Minibinder mutations against a bacterial PPC domain-containing protein

The target was a PPC domain-containing protein from bacteria.

Target sequence: MIRSIETFCREASVQMATFSLIGSVRSFTIGGYDQKQQVYVTFTEQEPREIIACTGNVSLKDGNPVVHAHIALSDDQGNTLGGHLFSDTIIFAGEIDLQELEGSPLGRAYDTKTGLMLWKQATNEGEKNGDKHHKSNRTETQTR

Starting binder sequence: RRRRRWQIFLFPSPDDDDDDDDDLLAFEIDDDGNVVSVLVIFRGADGDERRLYVPNASVEEARALYASFLSAR

Predicted starting complex, target first:
């Protein structure tokens, strides 16, 4: 499921996008983030569920497209559960509306305050050596 | 600067070995809601990934690819 969307993004050269997904899963792993311990508490079942909502985004991690998504799942009794979607969730059938976003791609980097892989501004290597360092680099330009 | 929109369909691969990517059919949609390209990604029983890309696809080509994809499932 998640890996299939990431493979599509590589093949279509999609580096930044938003999407929504509906369908059903054969099995799922979802989680909630424990903010104190900075770990996901996960829940896995080998049970078919309806995907009543799934929203996500695509951004870059080390130059590769990665999916971040949250999902809501229902059983055949109308009970709903949801959380952060994990890659070991197995699709039965999925329908996706994906919109590519314009501009410089966002990257994912580890944030020590939250313990999460968060978006960071601009492509790291290009922006770090770009003109935005030139005011602090005016003095360094004379030394470089 | 091109803002692309896609409608994507995911299905399990025939072998149902979920270490691999699912079968995928994607339609690129223009601002008027027309299909302008189609991308198909599937994995054969031999494990080889196969892809078919149709740039500048017509609506009729897109419908035919979708029908063929569904009937092969």
């Amino acid at each position: 499921m998640i890996r299939s969307i990431e493979t599509f993004c590589r093949e279509a050269s999609v580096q930044m996008a938003t999407f929504s997904l509906i369908g059903s899963v054969r099995s799922f792993t979802i989680g909630g983030y424990d903010q104190k311990q900075q770990v996901y508490v996960t829940f896995t079942e080998q049970e078919p569920r309806e995907i009543i909502a799934c929203t996500g985004n695509v951004s870059l991690k080390d130059g590769n497209p990665v999916v971040h998504a949250h999902i809501a799942l229902s059983d055949d009794q109308g009970n709903t559960l949801g959380g952060h979607l994990f890659s070991d969730t197995i699709i039965f059938a999925g329908e996706i509306d994906l919109q590519e976003l314009e501009g410089s791609p966002l990257g994912r980097a580890y944030d020590t305050k939250t313990g999460l892989m968060l978006w960071k501004q601009a492509t790291n290597e290009g922006e770090k050596n770009g003109d935005k360092h030139h005011k602090s680099n005016r003095t360094e330009t004379q030394t470089r | 600067r091109r803002r692309r929109r896609w409608q994507i369909f995911l299905f399990p691969s025939p072998d149902d070995d979920d270490d691999d990517d699912d079968d995928l059919l994607a339609f690129e949609i223009d601002d008027d809601g027309n299909v302008v390209s189609v991308l198909v990604i599937f994995r054969g029983a031999d494990g080889d990934e196969r892809r078919l890309y149709v740039p500048n696809a017509s609506v009729e080509e897109a419908r035919a690819l979708y029908a063929s994809f569904l009937s092969a499932r």

All structures and binding effects described here were predicted by computation, and none was measured experimentally.

Mutant 1. The binder received alanine in place of Asp22 and leucine in place of Glu49. Asp22 had hydrogen-bonded to target Met1 and Ser4 and rested against Ile91, while Glu49 had grazed target Thr7. The mutant was expected to be a stronger binder than the start and became the incumbent, the design on which further mutations were made. Ala22 kept only a backbone hydrogen bond to Ser4, and Leu49 remained peripheral, but binder Leu39 and Ile41 gained contacts with the target helix. Removing charge and bulk may have let that helix sit closer.

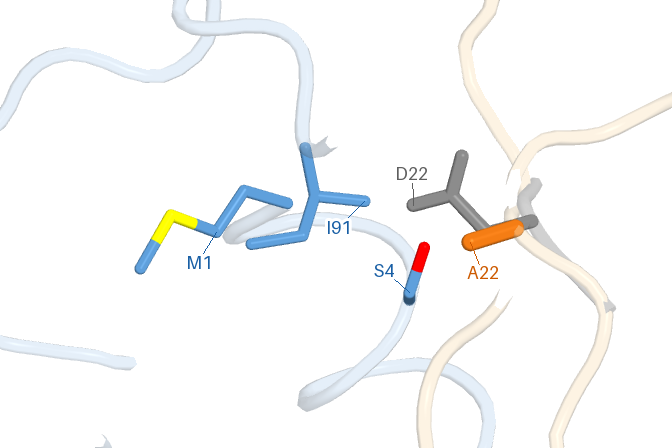
Alanine in place of binder Asp22 near target Met1, Ser4 and Ile91, with the old side chain gray, the new one orange and target residues blue. The close-ups each come from a single predicted structure, whose polar contacts are dashed; the text follows the consensus of the predictions, so the two can differ.

Mutant 2. Phenylalanine went in place of Trp6, which had lain against target Phe8, Ala12 and Leu98, and glutamine in place of Asp21, which had brushed target Arg3, Ser4 and Thr7. A stronger binder was expected, and both mutations were carried forward. Phe6 traded Ala12 for target Val14, and Gln21 hydrogen-bonded to Thr7. Either a better-fitting ring or the longer polar side chain could have been responsible.

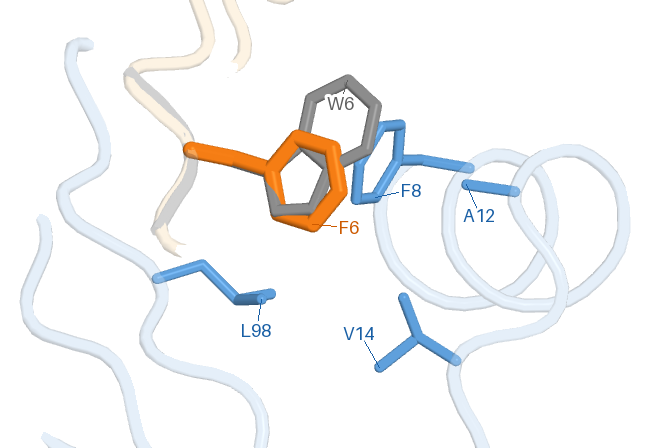
Phenylalanine in place of Trp6, with target Phe8, Ala12, Val14 and Leu98.

Mutant 3. This mutant had asparagine in place of Gln21, the partner of target Thr7, and aspartate in place of Arg43, which had sat near the like-charged target Arg3. It was expected to bind more weakly than the incumbent. Asn21 lost Thr7, Asp43 found no steady partner, and binder Asp20 lost its backbone bond to target Met1. The shorter amide probably could not reach, and removing the charge repulsion did not make up the loss.

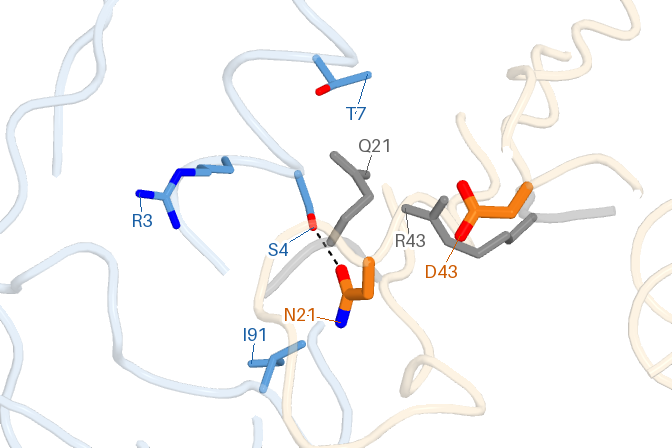
Asparagine in place of Gln21 and aspartate in place of Arg43, with target Arg3, Ser4, Thr7 and Ile91.

Mutant 4. Histidine was put in place of Arg5 and proline in place of Asp17, residues that had formed salt bridges with target Asp97 and Arg26, respectively. The pair was expected to make a stronger binder and joined the incumbent. His5 hydrogen-bonded to Asp97 and lay against target Gln99. Pro17 leaned on Arg26, while binder Asp18 took over that salt bridge. Proline may also have stiffened the loop, though neither mutation was tested alone.

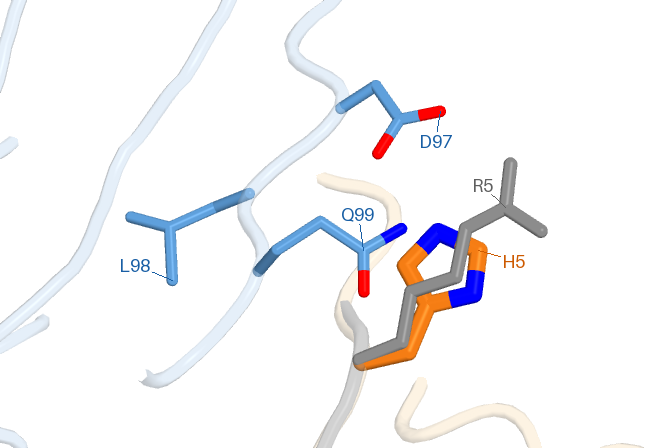
Histidine in place of Arg5, with target Asp97, Leu98 and Gln99.

Mutant 5. The mutations were tyrosine in place of Phe9, which had rested on target Glu95, and methionine in place of Ala22, whose backbone bonded to target Ser4. The expectation was a weaker binder. Tyr9 kept the same contact and Met22 added packing with Ser4 and target Ile91, but binder Pro17 left target Arg26. A bulky residue at 22 may have displaced the loop.

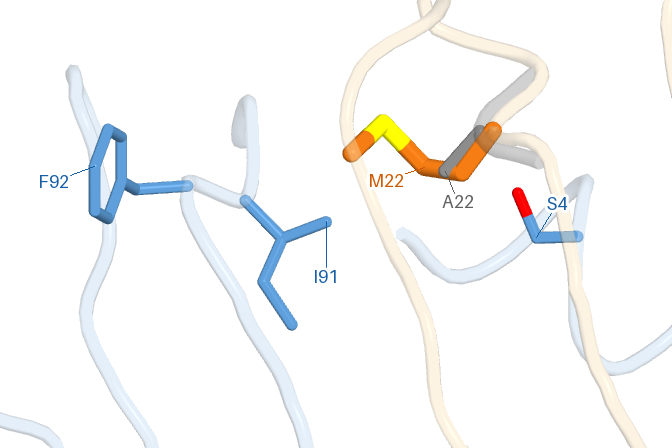
Methionine in place of Ala22, with target Ser4, Ile91 and Phe92.

Mutant 6. Leucine was introduced in place of Phe6, which had touched target Phe8, Val14 and Leu98, and asparagine in place of Pro17, which had touched target Arg26. This design was expected to be a much weaker binder. Leu6 no longer reached Val14, Asn17 had no lasting contact, and binder Asp20 lost its backbone bond to target Met1. A less well-filled hydrophobic patch and a looser loop may both have contributed.

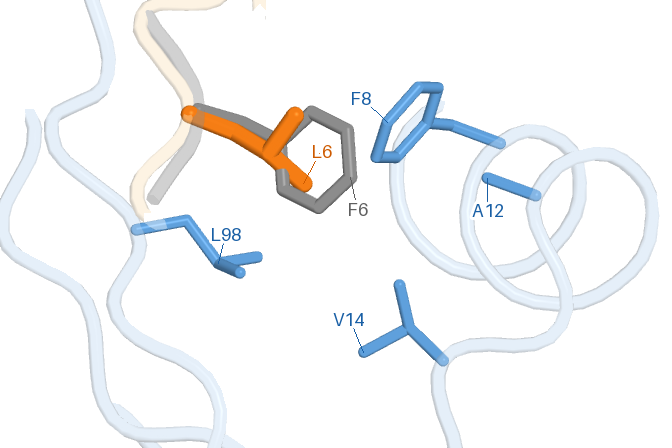
Leucine in place of Phe6, with target Phe8, Ala12, Val14 and Leu98.

Mutant 7. Proline went in place of binder Arg3, a neighbor of target Glu102, and valine in place of Phe9, which had covered target Glu95. Expected binding was about the same, and the incumbent stayed. Pro3 spread across target Glu100, Leu101 and Glu102, whereas Val9 only skimmed target Gly94. The effects were either both small or offsetting.

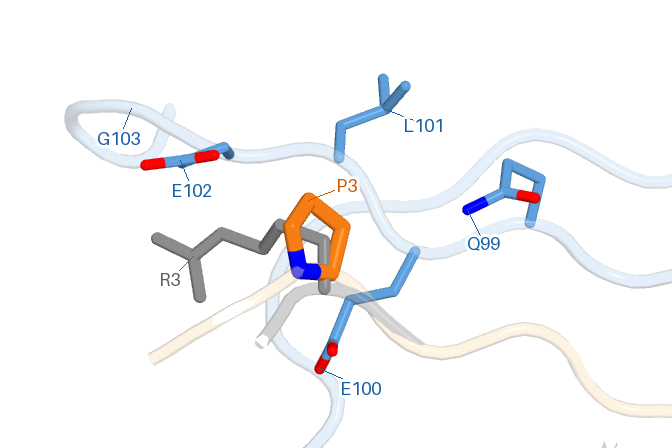
Proline in place of binder Arg3, with target Gln99 through Gly103.

Mutant 8. Valine in place of Phe9, the contact for target Glu95, was now paired with asparagine in place of Leu49, which had only grazed target Thr7. The result was expected to be a weaker binder. Val9 again lost Glu95, and Asn49 was as marginal as leucine. Either the lost ring mattered without Pro3, or position 49 preferred a nonpolar residue for reasons the contacts did not show.

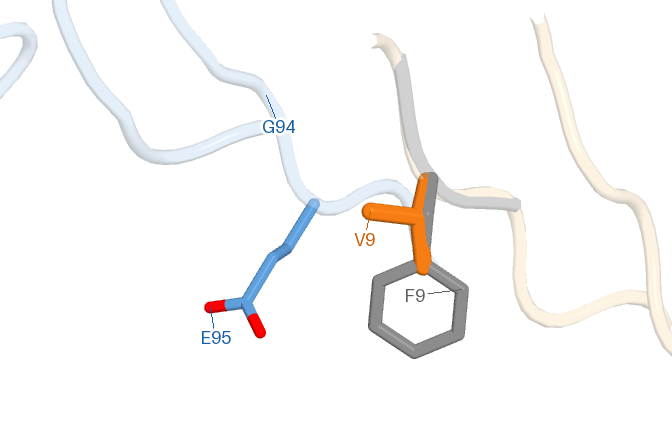
Valine in place of Phe9, with target Gly94 and Glu95.

Mutant 9. The binder took alanine in place of Arg3, beside target Glu102, and leucine in place of Asp18, the salt-bridge partner of target Arg26. It was expected to be neither a stronger nor a weaker binder and was not kept. Ala3 lay along target Glu100 to Glu102, while Leu18 made only glancing contact and binder Pro17 also left Arg26. The salt bridge was perhaps dispensable, unless Ala3 compensated.

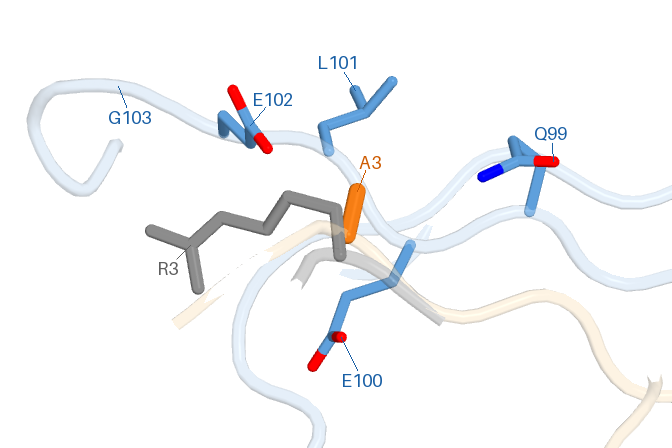
Alanine in place of binder Arg3, with target Gln99 through Gly103.

Mutant 10. This mutant carried asparagine in place of Arg4 and valine in place of Ala26. Arg4 had formed a salt bridge with target Glu100 and hydrogen-bonded to the backbone of target Ala12 and Ser13, and Ala26 had touched target Phe8. A weaker binder was expected. Val26 still met Phe8 and Asn4 still bonded to Glu100, but the salt bridge and the links to Ala12 and Ser13 were gone. Arginine's length and charge probably suited the gap between the target's helix end and strand.

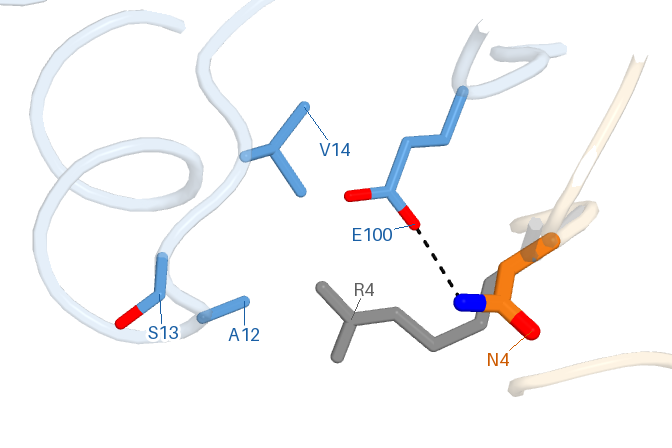
Asparagine in place of Arg4, with target Ala12, Ser13, Val14 and Glu100.

Mutant 11. Asparagine was put in place of Gln7, which had brushed target Ile96, and histidine in place of Ala26, which had faced target Phe8. The mutant was expected to be a far weaker binder. Asn7 stayed marginal, His26 still touched Phe8, and binder Asp20 lost a backbone bond to target Ser4. These changes hardly explained so large a drop, though a bulky polar ring may have crowded Phe8.

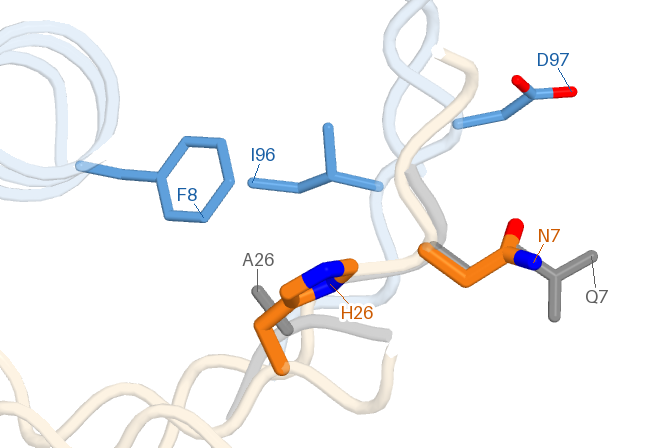
Histidine in place of Ala26 and asparagine in place of Gln7, with target Phe8, Ile96 and Asp97.

Mutant 12. Tyrosine went in place of Arg4, which had linked target Ala12, Ser13 and Glu100, and isoleucine in place of Arg43, near target Arg3. Binding was expected to be weaker than the incumbent's. Tyr4 kept backbone pairing and packing with Glu100 but lost the salt bridge and the bonds to the helix end, and Ile43 made no steady contact. As with asparagine, a neutral side chain apparently could not do Arg4's job.

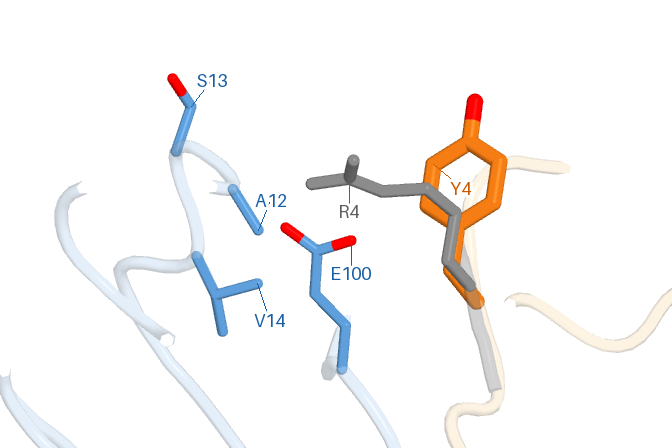
Tyrosine in place of Arg4, with target Ala12, Ser13, Val14 and Glu100.

Mutant 13. Proline in place of binder Arg3, next to target Glu102, was combined with leucine in place of Gln7, which had scarcely reached target Ile96. No real change in binding was expected, so the incumbent remained. Pro3 again lay along target Glu100 to Glu102, and Leu7 met target Asp97. Added packing against these mostly acidic residues seemed to be worth little.

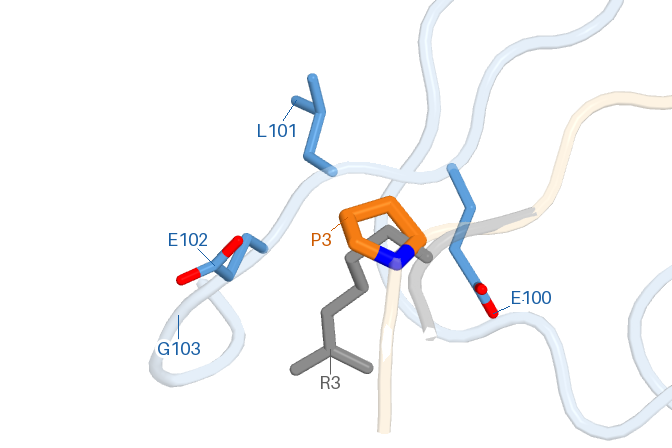
Proline in place of binder Arg3, with target Glu100 through Gly103.

Mutant 14. The mutations were glutamine in place of Phe6, from the patch of target Phe8, Val14 and Leu98, and glutamate in place of Asp20, which had bonded to target Met1, Arg3 and Ser4. Together they were expected to give a weaker binder. Glu20 kept the Arg3 salt bridge and reached target Asp88 and Ile90 but lost Ser4. Gln6 lost Val14, and its polar amide was probably a poor match for that hydrophobic patch.

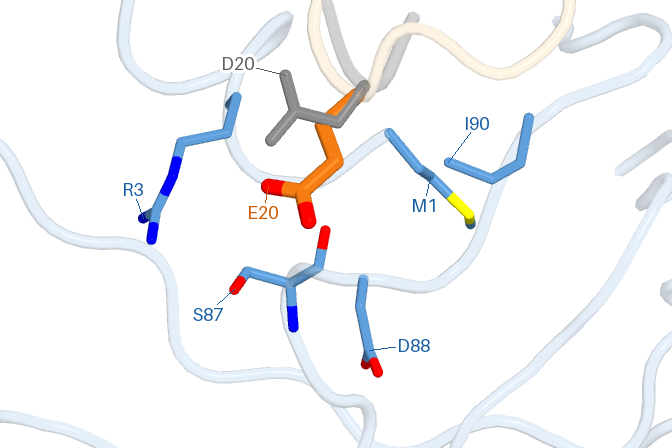
Glutamate in place of Asp20, with target Met1, Arg3, Ser87, Asp88 and Ile90.

Mutant 15. Leucine in place of Phe6, which had spanned target Phe8, Val14 and Leu98, came with alanine in place of Pro12, which had rested on target Phe92. This mutant was expected to be a weaker binder. Ala12 of the binder kept Phe92 and added a backbone hydrogen bond to it, but Leu6 again fell short of Val14. That recurring loss suggested that position 6 needed an aromatic ring.

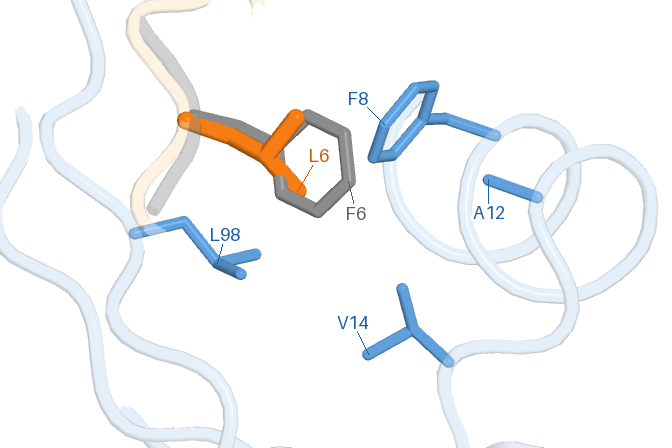
Leucine in place of Phe6, with target Phe8, Ala12, Val14 and Leu98.

Mutant 16. The binder received proline in place of Arg3, beside target Glu102, and leucine in place of Phe11, which had only skimmed target Phe92. It was expected to be a stronger binder and became the incumbent. Pro3 made its usual contacts, Leu11 settled against target Ala93, and binder Leu24 gained target Ser4. Since earlier Pro3 mutants had changed little, a better fit of Leu11 along the target strand was the likelier cause.

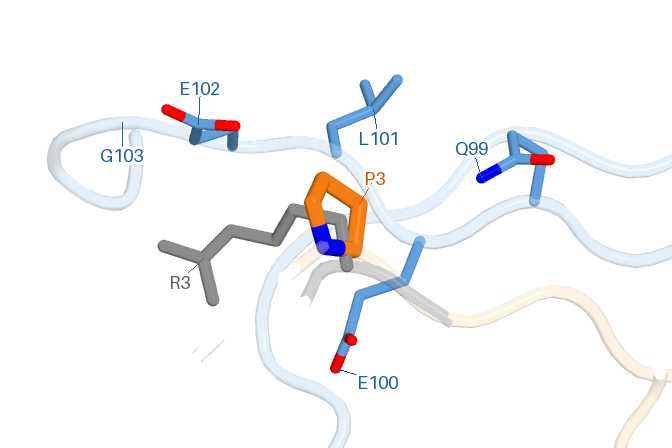
Proline in place of binder Arg3, with target Gln99 through Gly103.

Mutant 17. Asparagine was introduced in place of Ile8, which had nestled among target Phe8, Ile96 and Leu98, and glutamate in place of Ala22, whose backbone bonded to target Ser4. The expectation was weaker binding. Asn8 lost Leu98, while Glu22 gained hydrogen bonds to target Met1, Ser4 and Ile91. Those bonds probably could not offset a polar group in the hydrophobic core, and the larger acid may itself have been unfavorable.

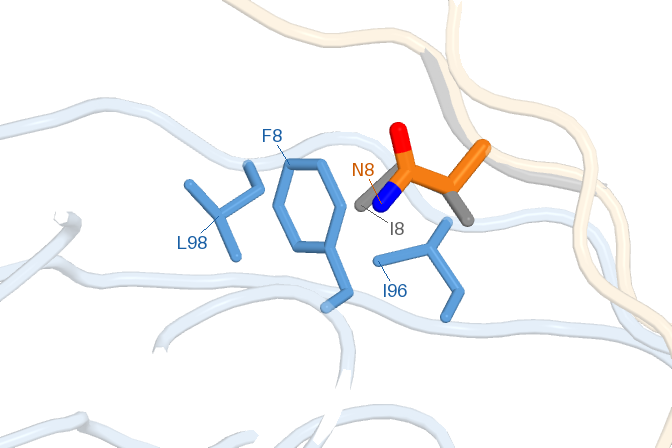
Asparagine in place of Ile8, with target Phe8, Ile96 and Leu98.

Mutant 18. Isoleucine went in place of both Leu11, which had touched target Ala93, and Ala22, which had bonded to target Ser4. A much weaker binder was expected. Ile11 lost Ala93. Ile22 pressed against Ser4 and target Ile91 without the backbone bond, and binder Asp20 and Gln21 lost their bonds to target Met1 and Thr7. Branching next to the backbone may have spoiled the fit at 11 and pushed the loop away at 22.

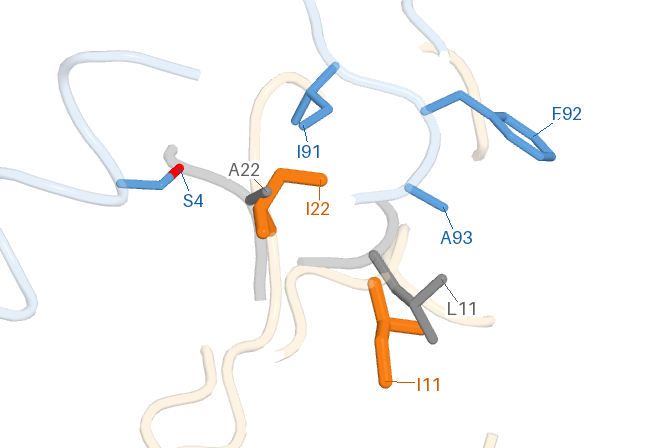
Isoleucine in place of Ala22 and Leu11, with target Ser4, Ile91, Phe92 and Ala93.

The best design overall was mutant 16, which was expected to be a far stronger binder than the start. It carried Pro3, His5, Phe6, Leu11, Pro17, Gln21, Ala22 and Leu49.

Final binder sequence: RRPRHFQIFLLPSPDDPDDDQADLLAFEIDDDGNVVSVLVIFRGADGDLRRLYVPNASVEEARALYASFLSAR

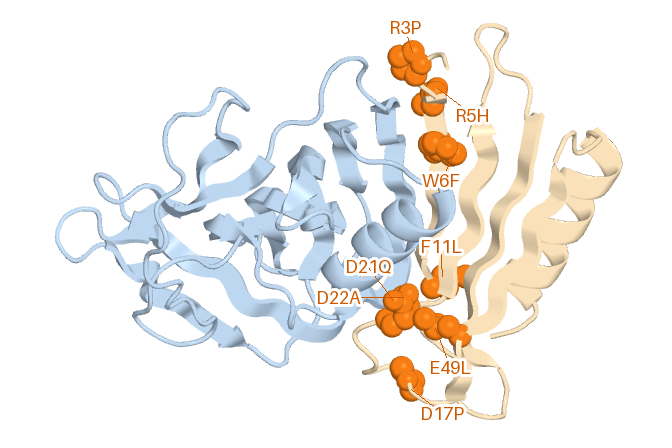
The final complex, with the target pale blue, the binder pale orange and side chains that differ from the start as orange spheres.

The predictions favored a binder strand paired through its backbone with target Gly94, Ile96, Leu98 and Glu100, and hydrophobic side chains around target Phe8. On that strand they favored a long, positive residue at 4, phenylalanine at 6, nonpolar Ile8 and Leu10, and leucine at 11. Binder Leu24, Ala26 and Leu39 completed the cover of Phe8, and Arg51 paired with target Glu11. In the loop, the favored combination was Pro17 against target Arg26, Asp20 beside target Arg3, Gln21 reaching target Thr7 and a small residue at 22. Binder position 3 appeared tolerant.

Because mutations came in pairs, these preferences remained inferences. The predictions argued against neutral residues at 4, leucine or glutamine at 6, a polar residue at 8, isoleucine at 11, and anything larger than alanine at 22 or 26, even where the larger side chain made additional contacts.